# Redesigning a minibinder for a Burkholderiales imine deaminase family protein

The target was a reactive intermediate/imine deaminase family protein from Burkholderiales.

Target sequence: MKFIQTDKAPLPGGHYSQAVVAGGFIFVAGQLPFDAARPGHLAEGVGAQAMQALENVRHVLEAAGASMQHIVNATIFVTDMAHWPEVNRVYAQALKEHRPARTVAVSSQLHYGALVEVQVTAVLAAD

Starting binder: RDEIVYVYDDDPAGRARAERRFEQVRAALAAGDEELAAYRIIFTEQKNGRSRSYPATPSSRPPFQ

A model of the two together, with the target as the first chain:
């Protein structure tokens, strides 16, 4: 297995890796909407947070040698389903024409007061 | 054997962070850190979708100099 770490996404704050490459897949840890360049900063508003979380996903995938187009499964956590329409618009913009499998779930709380968290699984890029 | 892959951008700030991490890893391996030694430690430099990789060992020197 390969355990991926990039300084372009928030470093792990616990006992986990940003991504694990195994069996031809890339398992990306749930991304909170922190900016690696501005530690501890959460953008105001759920749309900006969704953008940052998806940017973190993109950075981790690129570090593993893949892209957003290699995502096969996405799980999106929101703290309130009322957030979902705005999060969905941002998600659709980031994925463009790519349509991976998707789950949306409500979590009563996310770490550090975050409103959204994104976890993905991707396939390893072919040669 | 499992790998830990530290990925950094090929710019002055990214290289500086990678060099600090490399020295920390090398020093830990030289001090006999058995948990870390269970892994192959790889540093990967990325630039515009291209990447280059090199291992860290107890006696290795950083290629940044």
């Amino acid at each position: 297995m390969k355990f991926i770490q990039t300084d372009k996404a928030p470093l792990p704050g616990g006992h986990y890796s940003q991504a694990v490459v195994a069996g031809g897949f890339i398992f990306v840890a749930g991304q909170l909407p922190f900016d690696a360049a501005r530690p501890g900063h959460l953008a105001e508003g759920v749309g900006a947070q969704a953008m940052q979380a998806l940017e973190n996903v993109r950075h981790v995938l690129e570090a593993a040698g893949a892209s957003m187009q290699h995502i096969v499964n996405a799980t999106i956590f929101v703290t309130d389903m009322a957030h979902w329409p705005e999060v969905n618009r941002v998600y659709a913009q980031a994925l463009k024409e790519h349509r991976p499998a998707r789950t949306v779930a409500v979590s009563s709380q996310l770490h550090y007061g975050a409103l959204v968290e994104v976890q993905v699984t991707a396939v390893l890029a072919a040669d | 054997r499992d790998e830990i892959v530290y990925v950094y951008d090929d710019d002055p700030a990214g290289r500086a962070r990678a060099e600090r991490r490399f020295e920390q890893v090398r020093a830990a391996l030289a001090a006999g850190d058995e948990e870390l030694a269970a892994y192959r430690i790889i540093f990967t430099e990325q630039k515009n979708g291209r990447s280059r990789s090199y291992p860290a060992t107890p006696s290795s020197r950083p290629p940044f100099q």

All structures and binding outcomes here were computed, not measured.

## F to H at position 22, Q to R at 46, P to D at 63

This triple mutant showed poorer predicted binding, and the starting binder remained the parent. On the binder's second strand, Q46 had hydrogen bonded to the backbone of target E62, whereas R46 formed a salt bridge with that residue. Positions 22 and 63 made no steady contact before or after, and no single replacement could be blamed.

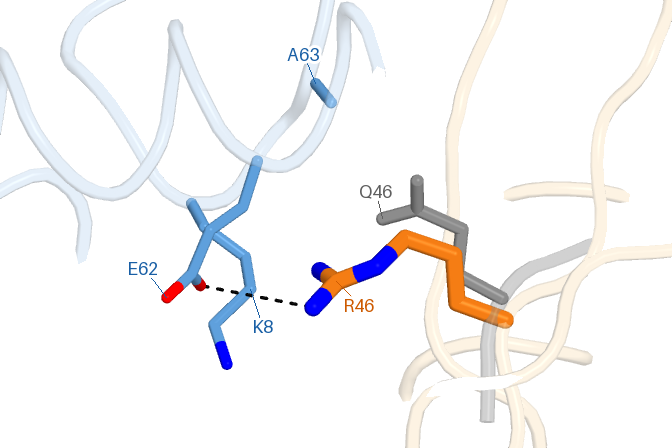
Q to R at position 46 near target K8, E62 and A63, with the old side chain gray, the new one orange and target residues blue. In every panel, a dashed line is a polar contact in that particular model; only those that persist from model to model count as bonds in the text.

## V to K at position 5

With K at position 5, predicted association was strongly disfavored relative to the parent. V5, in the binder's first strand, had packed against target K2 and I4 while pairing its backbone with target F3 and Q5. The mutant had no reliable pose, perhaps because a long, charged side chain suited this snug site poorly.

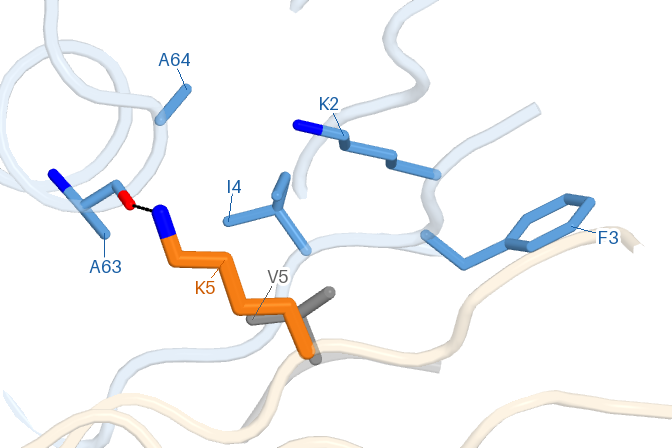
V to K at position 5, with target K2, F3, I4, A63 and A64.

## Y to D at position 6, G to A at 14, R to I at 17

I'd call this combination a heavy loser for predicted binding, with no convincing placement on the target. Binder Y6 had rested against target Q5, while in the first helix G14 grazed target D7 and R17 formed a salt bridge with it. Losing the aromatic ring or the charge pair could have contributed.

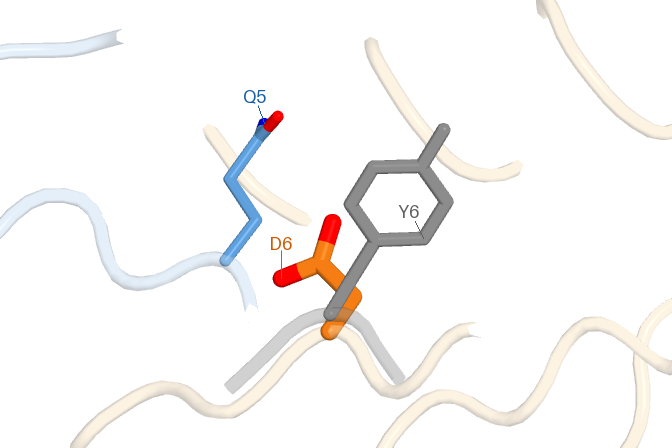
Y to D at position 6 beside target Q5, with the mutant overlaid on the parent's pose.

## E to Q at position 3, D to E at 9, Q to M at 46

The modelled complex bound less tightly than the parent's. Binder Q3 kept the backbone bonds to target M1 and F3. However, E9 still touched target K8 without D9's salt bridge, and M46 only brushed target E62. Those two lost polar interactions plausibly explained the decline.

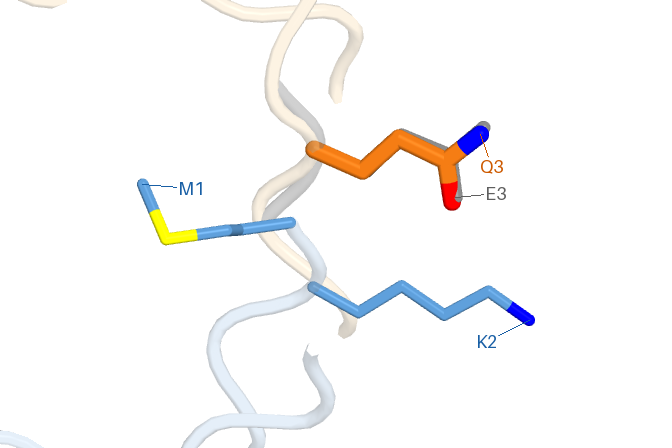
E to Q at position 3, with target M1 and K2.

## R to L at position 17

R to L at position 17 was predicted to improve binding, and this mutant became the parent. Binder L17 still packed against target D7 but gave up the salt bridge, which was apparently dispensable here. Leucine favors helices, though the contacts alone did not explain the gain.

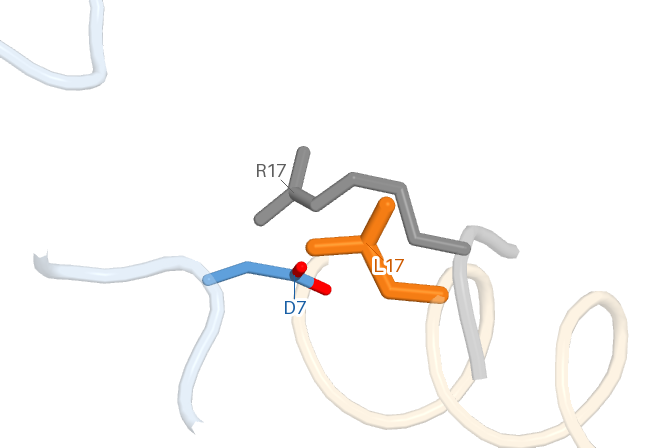
R to L at position 17, beside target D7.

## V to I at position 5, Q to T at 46, N to D at 48

These replacements made the binder inferior to the parent in predicted binding. Binder I5 preserved the strand pairing and the packing on target I4, but lost contact with target K2. The shorter T46 no longer reached target E62, and loop position 48 made no lasting contact either way. Either lost contact could have mattered.

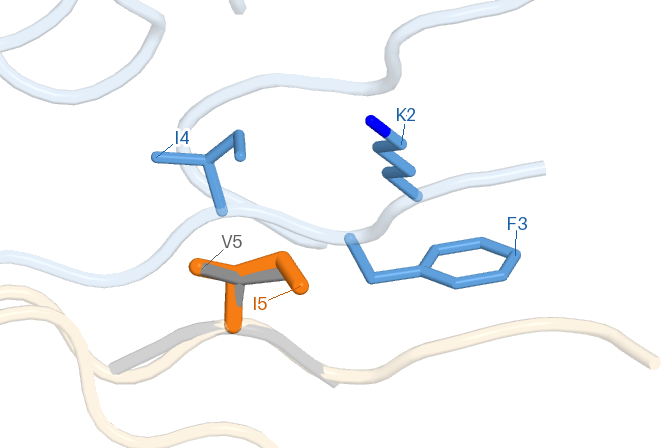
V to I at position 5, with target K2, F3 and I4.

## E to A at position 3, Y to R at 6, V to K at 7

This mutant showed far poorer predicted binding and no dependable pose. All three positions lay in the binder's pairing strand, where E3 had packed against target K2, Y6 against target Q5 and V7 against target A63. Removing an acid and adding two bases near target K2 and K8 may have been unfavorable.

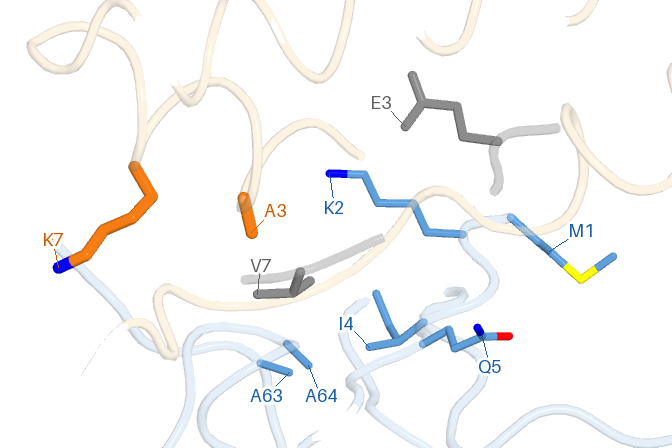
V to K at position 7 and E to A at 3, overlaid on the parent's pose, with target M1, K2, I4, Q5, A63 and A64.

## E to Q at position 3

With Q alone at position 3, computed association was strongly disfavored, and no trustworthy pose emerged. Binder E3 had lain against target K2, so its negative charge may have helped. Yet Q3 had kept its contacts in the earlier triple mutant, suggesting that the damage depended on the surrounding sequence.

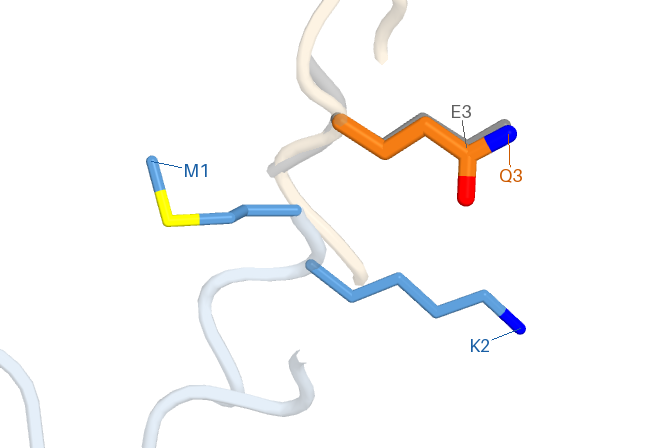
E to Q at position 3, next to target M1 and K2.

## L to R at position 17, Y to F at 39, Q to R at 46

I'd call this trio a loser for predicted binding. Binder R17 regained its salt bridge with target D7, and F39, in a loop, packed on target F3 as Y39 had. R46 touched target E62 but lacked the backbone hydrogen bond, one possible source of the loss.

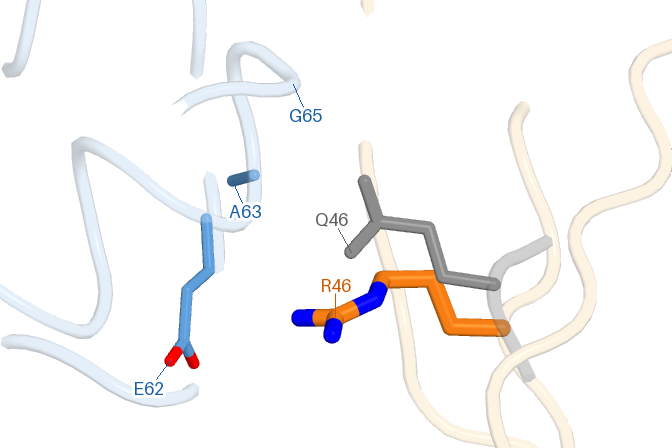
Q to R at position 46, with target E62, A63 and G65.

## D to Y at position 9

The Y9 mutant was predicted to bind much less tightly than the parent and could not be placed with confidence. Binder D9 had formed a salt bridge with target K8 from the end of the first strand. A bulky, neutral ring could not supply that charge and may also have crowded the site.

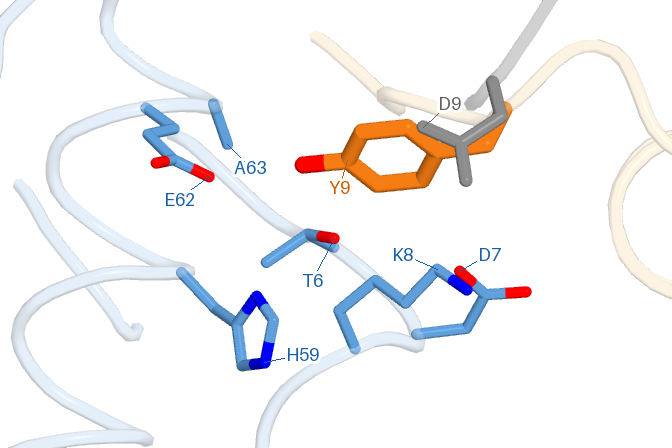
D to Y at position 9, with target T6, D7, K8, H59, E62 and A63.

## L to R at position 17, E to L at 45, K to R at 47

Together these replacements improved predicted binding, and all three passed into the new parent. Binder R17 restored the salt bridge with target D7, and the unchanged binder Y8 now packed on D7 too. Positions 45 and 47, in the second strand, made no steady target contact. Since L17 had earlier beaten R17, these two may have helped indirectly, though neither was tested alone.

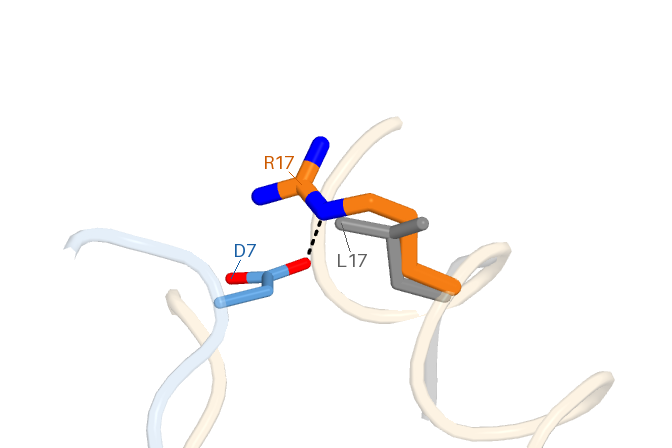
L to R at position 17, beside target D7.

## V to T at position 5, F to W at 22, P to V at 63

In modelled binding, this mutant was far inferior to the parent, with no credible pose. Threonine resembles valine in shape but would bring a hydroxyl into the packing against target I4. That was a plausible cause, although binder positions 22 and 63, which had lacked steady target contacts, could have affected the fold.

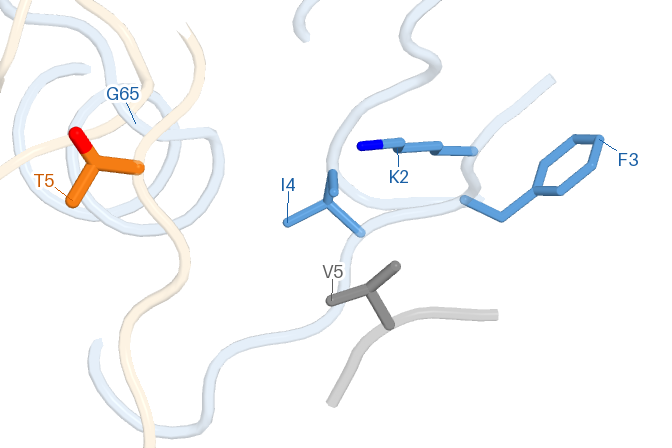
V to T at position 5, overlaid on the parent's pose, with target K2, F3, I4 and G65.

## Y to Q at position 39

The Q39 mutant showed much poorer predicted binding, and its placement became uncertain. Binder Y39 had packed against target F3, and the smaller, polar glutamine probably covered that ring less well.

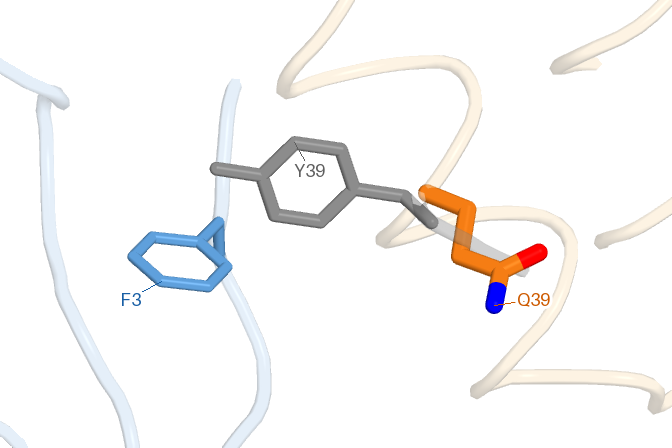
Y to Q at position 39, beside target F3.

## E to R at position 19, Y to K at 39, Q to R at 46

For this mutant, predicted association was disfavored relative to the parent. Binder K39 still packed on target F3, perhaps through its long hydrocarbon stem, and helix position 19 stayed off the interface. This parent's Q46 hydrogen bonded to the backbones of both target E62 and A63, but R46 kept only the bond to E62.

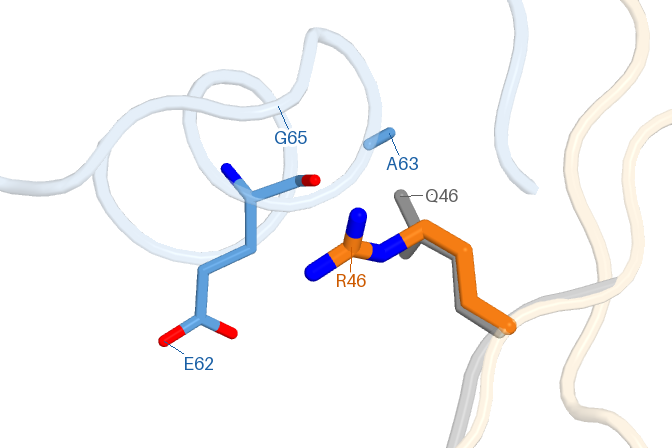
Q to R at position 46, with target E62, A63 and G65.

## Q to R at position 46

I'd call Q to R at position 46 a loser for predicted binding on its own. Again the backbone bond to target E62 survived and the one to target A63 vanished. Glutamine's amide seemed to fit these backbone groups better, and R46 may have contributed to the earlier losses that included it.

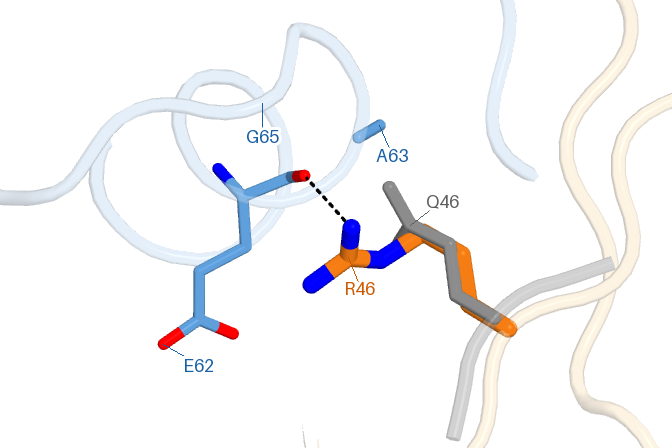
Q to R at position 46, near target E62, A63 and G65.

## V to S at position 5, R to Y at 17, Q to N at 46

This mutant was expected to bind far less tightly than the parent, and no reliable pose was found. Binder S5 offered little to pack against target I4, Y17 could not form a salt bridge with target D7, and N46 may have been too short to reach the target backbone. Their effects could not be separated.

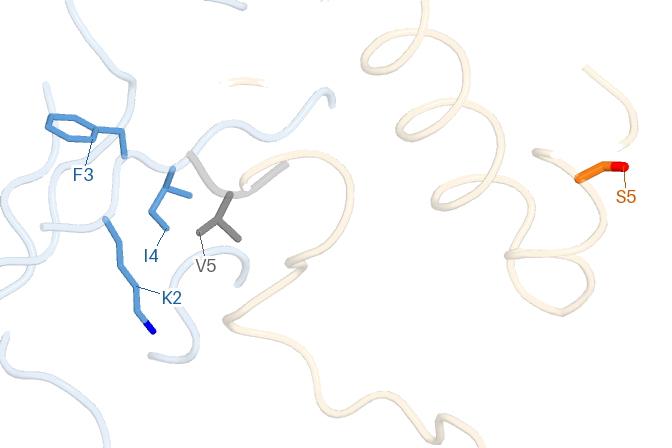
V to S at position 5, overlaid on the parent's pose, with target K2, F3 and I4.

## I to K at position 4, I to V at 42, Y to F at 54

These replacements improved predicted binding and were carried forward as the parent. Binder I4 had grazed target F3, and K4 lightly touched target Q5 as well. Positions 42 and 54, in the second and third strands, had no steady target contact in either form. So small a contact change did not explain the gain.

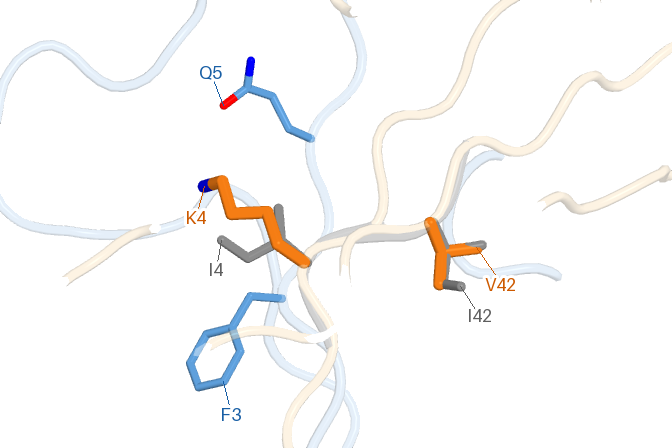
I to K at position 4 and I to V at 42, with target F3 and Q5.

## Y to V at position 39

Valine at position 39 made the binder far inferior to the parent in predicted binding, leaving no dependable pose. Though hydrophobic, it was probably too short to reach target F3 as Y, F and K had.

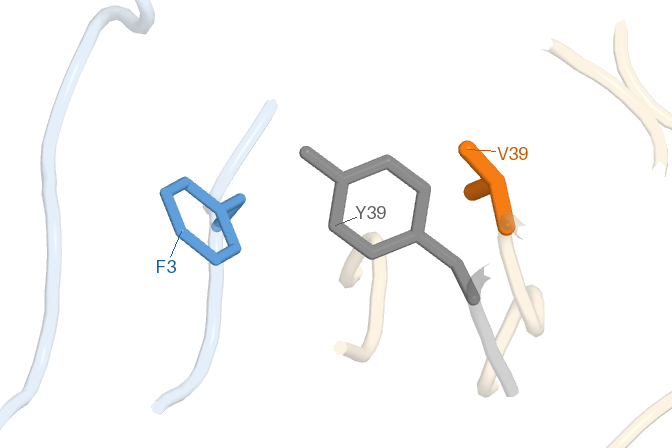
Y to V at position 39, overlaid on the parent's pose, beside target F3.

## What the predictions favored

The best design differed from the start by I to K at position 4, I to V at 42, E to L at 45, K to R at 47 and Y to F at 54. Its predicted binding was far better, with a confidently modelled interface.

Best binder: RDEKVYVYDDDPAGRARAERRFEQVRAALAAGDEELAAYRIVFTLQRNGRSRSFPATPSSRPPFQ

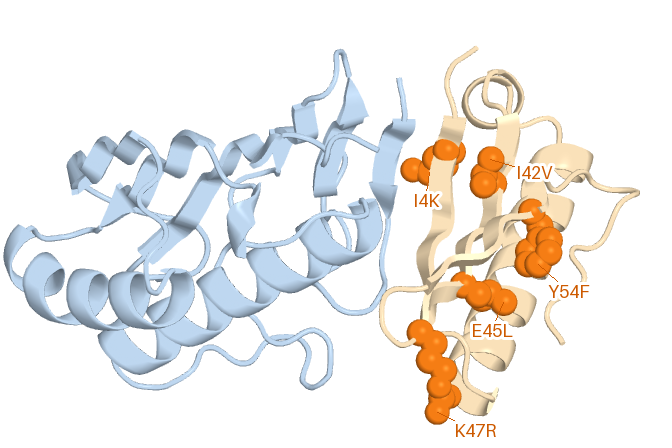
The whole final complex, with the target pale blue, the binder pale orange and side chains that differ from the start as orange spheres.

The predictions favored a binder strand that paired with the target's N-terminal segment through the backbones of E3, V5 and V7. Binder D2 engaged target M1 and F3, while Y6 and Y8 packed on target Q5 and D7. Position 5 seemed to need a compact hydrophobic side chain, ideally valine, and positions 3 and 9 did best as acids beside target K2 and K8.

Around that strand, the models preferred tyrosine at binder position 39 against target F3, and glutamine at 46 for the backbone of target E62 and A63. Position 17 accommodated either arginine or leucine against target D7. The predictions argued against polar or charged residues at 5, loss of the acids at 3 and 9, glutamine or valine at 39, and arginine at 46.